Client: The target is the bleomycin resistance protein from Actinomycetota.

Target sequence: MFESVAPIVPVRDLDAALARYRRLGFATRAYDGPQRYGFVDRDSVSLHLTEWAGHDPLTTAASVYLYVTDADAVHASWRSEVEGRLGDPQDTPWGLREFAYVDPDGTLHRVGSPLT

Starting minibinder: GVYEELKRYLEEADLDDFEVFRAAIRQLVIGFRENPSLTDEDAKRLAKLLAERGGIPESKDKLAKAFIAVRRGEDKDYIRELLLDVLEAKMNR

A model of the two together, with the target as the first chain:
Amino acid sequence: MFESVAPIVPVRDLDAALARYRRLGFATRAYDGPQRYGFVDRDSVSLHLTEWAGHDPLTTAASVYLYVTDADAVHASWRSEVEGRLGDPQDTPWGLREFAYVDPDGTLHRVGSPLT
Amino acid sequence: GVYEELKRYLEEADLDDFEVFRAAIRQLVIGFRENPSLTDEDAKRLAKLLAERGGIPESKDKLAKAFIAVRRGEDKDYIRELLLDVLEAKMNR
Repeated sequence: MFESVAPIVPVRDLDAALARYRRLGFATRAYDGPQRYGFVDRDSVSLHLTEWAGHDPLTTAASVYLYVTDADAVHASWRSEVEGRLGDPQDTPWGLREFAYVDPDGTLHRVGSPLT
Repeated sequence: GVYEELKRYLEEADLDDFEVFRAAIRQLVIGFRENPSLTDEDAKRLAKLLAERGGIPESKDKLAKAFIAVRRGEDKDYIRELLLDVLEAKMNR
């Protein structure tokens, strides 16, 4: 049985990235060792952050899909806190109400909840 | 050449799909960085094609500005803000 997953997301500046996720309501913590590495958690969702000197926000393919209970509520709570671009929620043909957020590191966050 | 390869890529890609559109931006950024023979006029032509086939023709000038800036090695934060604006337009289409 698999138990969980924590995608490892590259960032240019760990402290800045942790602060951005904290504004979005995640609990954040830097690794207590020499590596520039961070932990980002909210409810059952976990992401890890790795600071990488070669990371390029213009060409990154970094992407996550966040399943949430209410995409509109998440969108409303993020609207005043993001440091990137936040798309409007839309109903999709695949049964989700979804919005997109691209942060300053170029990471795409798609956020979806069941229609109705 | 490189221009014709990028043009064909944009003509064949399903640019209505957001992930495919985002990948196309990435490929053009890489293309302009790695191929100094590409010109500002090439950037304008490819930006127009990408914007039109992506369903956001109003973004063509901003895309062209971004790709020209990439080609000239301008400030990355400036380029990022232009591309984020284009991605926002695409998100809302």

Consultant: All the structures and binding effects discussed here are predicted by computation, and none is measured.

Client: With the starting design as the reference, what does M to I at position 91 of the binder do?

Consultant: This candidate is far less likely to bind, by the model. In helix 5, M91 rests against the target's R85, G87, A100, Y101 and V102. With isoleucine, the binder cannot be placed reliably. The site may need methionine's flexible, unbranched chain.

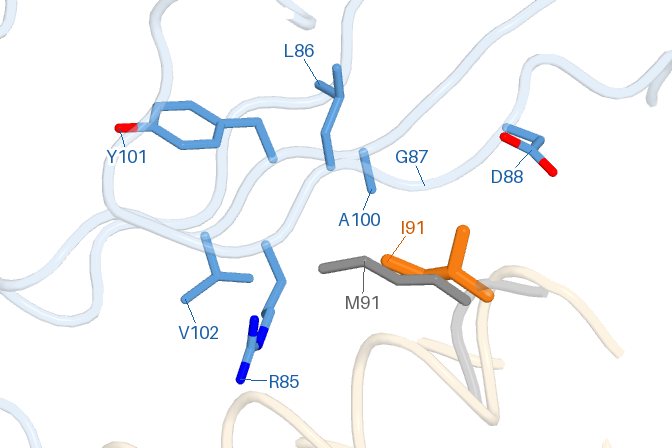
M to I at position 91, with the old side chain gray, the new one orange, and target residues including R85, A100 and V102 blue. Only one of the repeated predictions is pictured each time, with dashes for its possible hydrogen bonds; the text goes by what most predictions agree on, which may be fewer bonds.

Client: What about L to V at position 84?

Consultant: The modelled interface deteriorates sharply. L84, also in helix 5, touches the target's R85 and V102, whereas the shorter valine reaches only R85. The binder's M91 loses both those contacts, and its D77 loses a salt bridge to target R12, suggesting that leucine helps seat the whole helix.

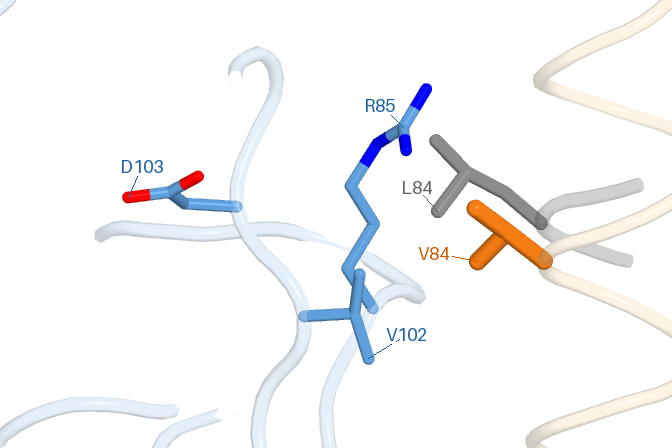
L to V at position 84, beside target R85 and V102.

Client: And G to A at position 31?

Consultant: Predicted binding is about the same, so the reference stands. Alanine generally suits a helix better than glycine, but neither makes lasting contact with the target from this spot in helix 2.

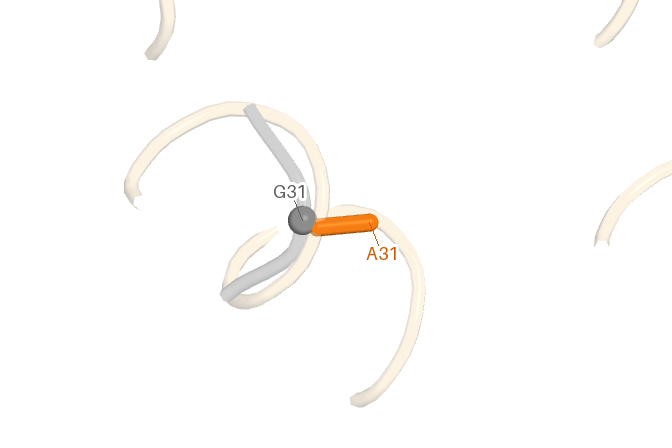
G to A at position 31, with no target residue near enough to draw.

Client: How does R to S at position 93 fare?

Consultant: It is predicted to bind more tightly and becomes the reference. Either residue at the binder's tail only grazes target Q90. Elsewhere, binder R80 is no longer close to the like-charged target R12, although binder D77 loses its bridge to that residue. Reduced repulsion might help, but the contacts give no clear explanation.

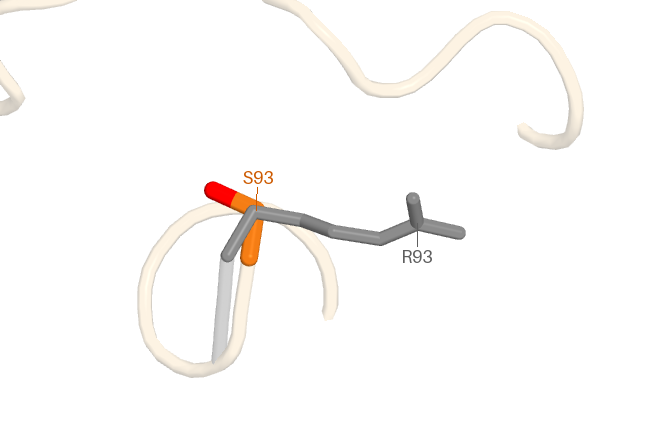
R to S at position 93, with no target residue within drawing range.

Client: Keeping S93, what happens with M to F at position 91?

Consultant: The change is computed to be strongly unfavorable. Phenylalanine keeps the backbone hydrogen bond to target Q90 and most of the packing, losing only target Y101. That seems little for so large a drop, so perhaps the rigid ring also fits poorly.

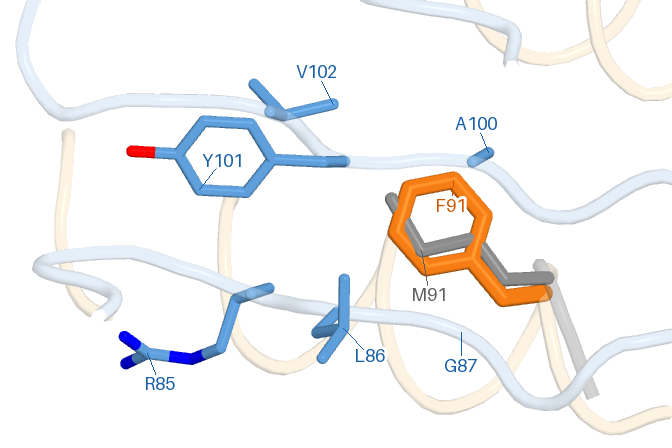
M to F at position 91, among target R85, A100, Y101 and V102.

Client: What of R to L at position 26?

Consultant: This candidate is predicted to bind much more weakly. From helix 2, R26 lies against the target's T59 and A61, while leucine retains only T59. Arginine's reach probably matters, and new contacts from binder E19 to target S63, L108 and R110 do not compensate.

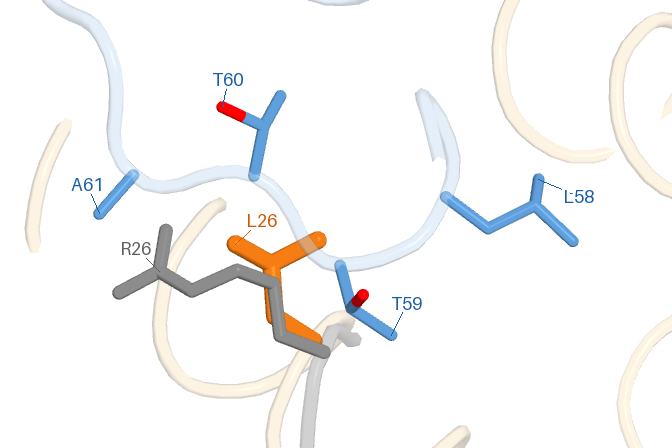
R to L at position 26, near target T59 and A61.

Client: And R to T at position 22?

Consultant: By the model, binding becomes much less likely. R22, in helix 2, hydrogen-bonds to the target backbone at T60, A62 and G106 and leans on L108. Threonine holds no stable contact, presumably because it is too short to span the gap.

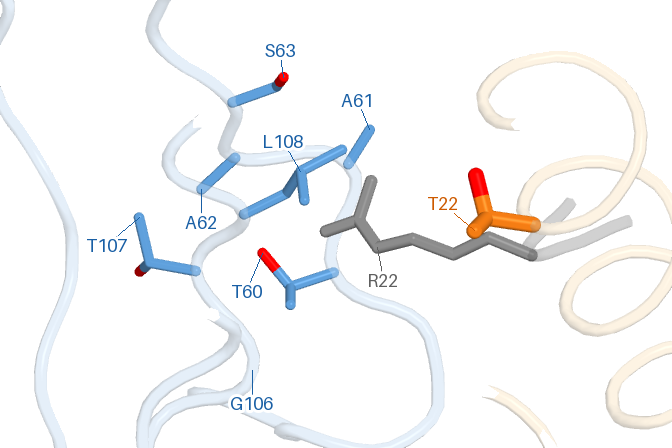
R to T at position 22, facing target T60, A62, G106 and L108.

Client: What does I to W at position 79 do?

Consultant: It leaves the candidate far less likely to bind, by the model. I79, in helix 5, makes a hydrophobic contact with target L58. Tryptophan yields no dependable bound arrangement, possibly because its bulky rings do not fit.

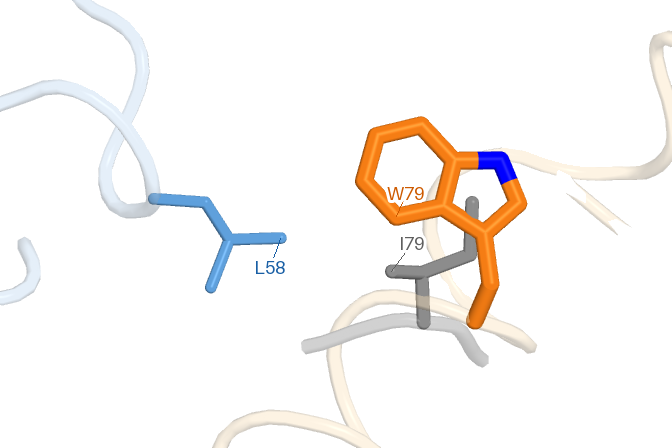
I to W at position 79, next to target L58.

Client: How about R to E at position 22?

Consultant: The modelled interface deteriorates badly. Glutamate only brushes the target's V102, G106 and L108, and arginine's hydrogen bonds disappear. A carboxylate cannot donate hydrogen bonds to backbone carbonyls, which may explain the loss.

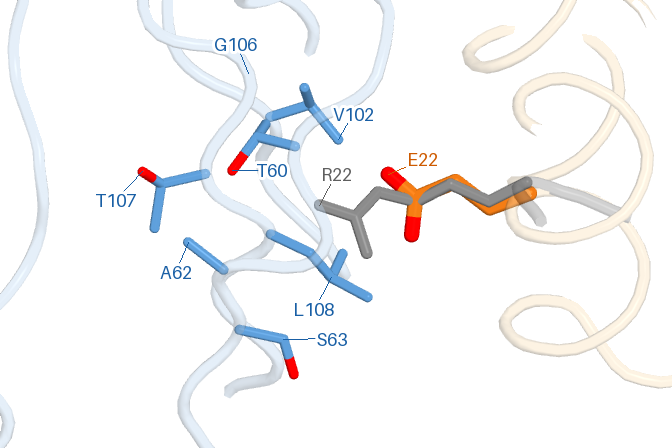
R to E at position 22, near target V102, G106 and L108.

Client: What comes of K to V at position 76?

Consultant: The modelled interface improves, and this candidate becomes the reference. Lysine, in helix 5, scarcely meets target L58, but valine packs against it, and the binder's V29 joins in. A compact hydrophobic side chain seems a better partner for that leucine than a long, charged one.

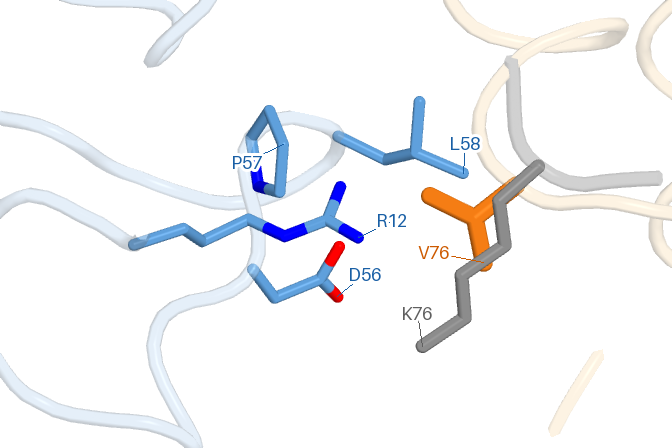
K to V at position 76, beside target P57 and L58.

Client: With V76 and S93 in place, what about E to A at position 19?

Consultant: That candidate is predicted to bind more weakly. E19, in helix 2, forms a salt bridge with target R110. Alanine has neither the charge nor the reach and makes no sustained contact, so the missing bridge is the likely cost.

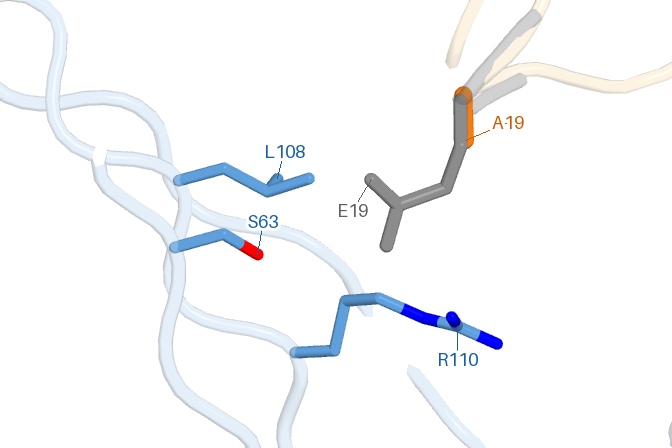
E to A at position 19, near target S63, L108 and R110.

Client: And R to W at position 22?

Consultant: Computed binding is essentially unchanged, so the reference keeps arginine. Tryptophan gives up the hydrogen bonds to the target backbone but lies against V102, G106 and L108. Binder V76 also gains target P57, while binder M91 loses target R85. Aromatic packing appears to roughly replace the polar contacts.

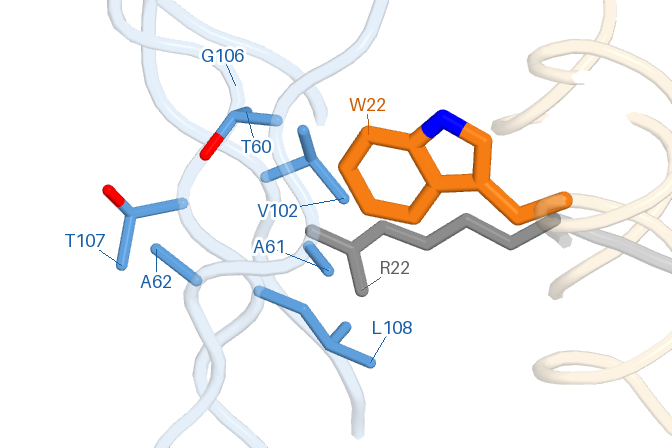
R to W at position 22, among target V102, G106 and L108.

Client: How does E to A at position 81 turn out?

Consultant: It is computed to be highly unfavorable. E81, in helix 5, forms a salt bridge with target R85, which alanine hardly reaches. Packing also disappears between binder V29 and target L58, and between binder M91 and target Y101. The charge pair may steady the wider interface.

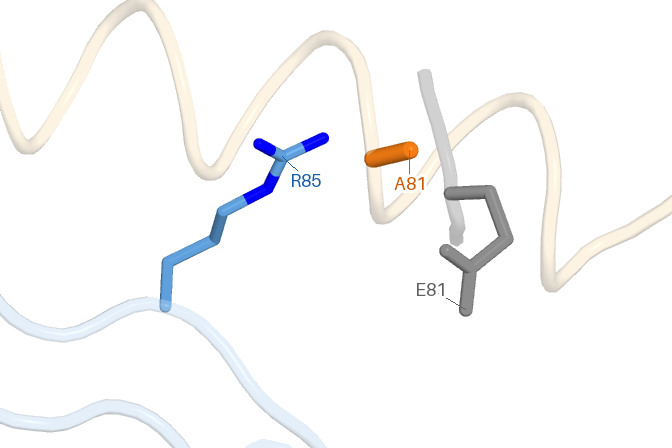
E to A at position 81, opposite target R85.

Client: What about D to M at position 77?

Consultant: Much weaker binding is predicted. In the current reference, D77 in helix 5 again forms its salt bridge with target R12, whereas neutral methionine finds no steady partner. Binder R80 also trades packing on target L58 for a hydrogen bond to the target backbone at P104. Both losses may contribute.

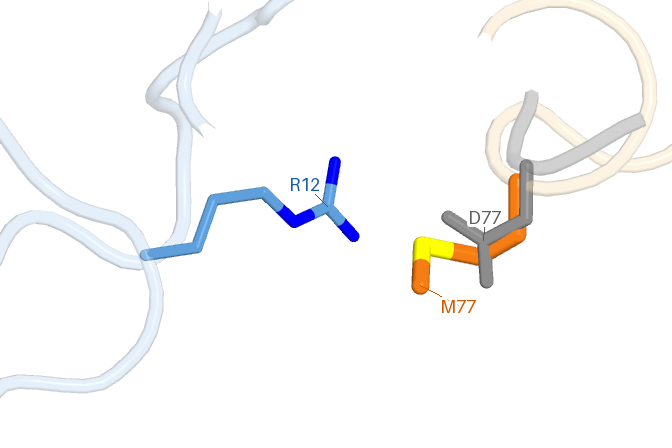
D to M at position 77, opposite target R12.

Client: What happens with R to Y at position 22?

Consultant: This candidate is predicted to bind more tightly and takes over as the reference. Tyrosine loses the hydrogen bond to target A62, but keeps one to the G106 backbone and packs against V102 as well as L108. Binder E19 adds packing on target L108 and R110, and binder V76 reaches target P57. Tyrosine plausibly combines tryptophan's aromatic surface with some of arginine's hydrogen bonding.

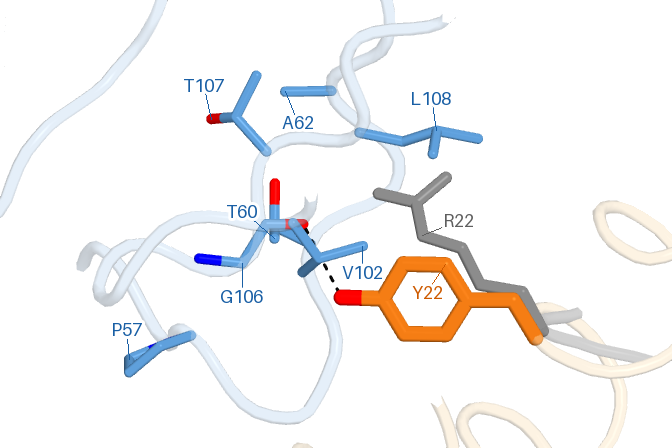
R to Y at position 22, among target V102, G106 and L108.

Client: Carrying Y22 forward, what does D to E at position 77 do?

Consultant: The change is computed to be unfavorable. Both acids form a salt bridge with target R12, so the contacts do not account for the difference. Glutamate's longer, more flexible chain may be costlier to hold in place.

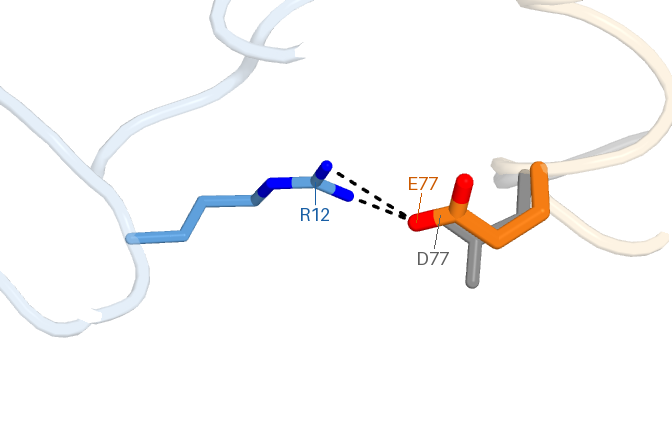
D to E at position 77, beside target R12.

Client: And M to S at position 91?

Consultant: The modelled interface deteriorates. Serine preserves the backbone hydrogen bond to target Q90 but sheds all of methionine's packing, and a new contact between binder F18 and target A100 does not make up for it. The penalty is milder than those of isoleucine and phenylalanine against earlier references, hinting that an underfilled site is tolerated better than an ill-fitting shape.

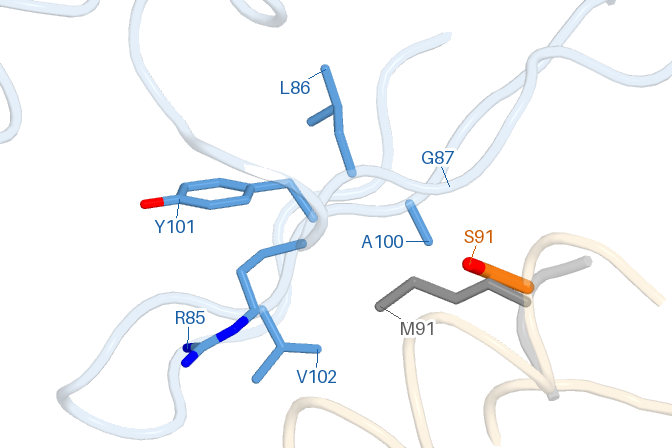
M to S at position 91, among target R85, L86, A100 and V102.

Client: Which design comes out best overall?

Consultant: The one combining R to Y at position 22, K to V at position 76 and R to S at position 93. By the model, it is far more likely to bind than the starting design, and its interface is predicted with confidence.

Final sequence: GVYEELKRYLEEADLDDFEVFYAAIRQLVIGFRENPSLTDEDAKRLAKLLAERGGIPESKDKLAKAFIAVRRGEDVDYIRELLLDVLEAKMNS

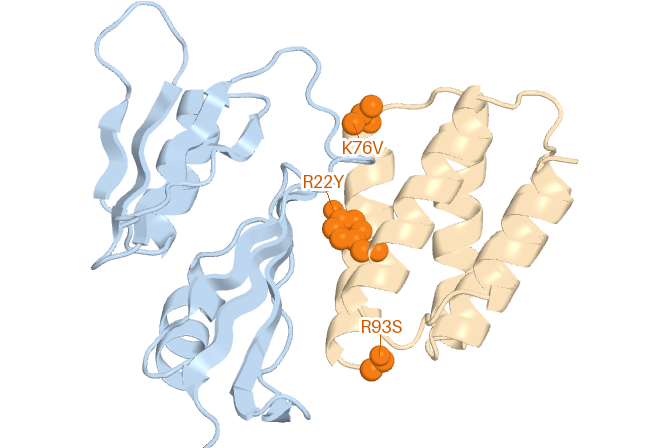
The whole final complex, with the target pale blue, the binder pale orange and the side chains that differ from the start as orange spheres.

Client: So what does this target want from a binder?

Consultant: The predictions favor closely fitted packing from helices 2 and 5, supported by salt bridges. Around target V102, they prefer the binder's flexible M91, its L84, and a tyrosine at 22 that both packs and hydrogen-bonds to the target backbone. Along the target loop from P57 to A61, they favor the binder's modestly sized hydrophobic V76 and I79 and its long R26. They also favor the binder acids E19, D77 and E81 opposite target R110, R12 and R85, respectively, with aspartate preferred at 77.

The same predictions argue against neutralizing those acids, shortening the binder's side chains at 26 or 84, putting threonine or glutamate at 22, adding a bulky ring at 79, or exchanging M91 for a branched, aromatic or small residue.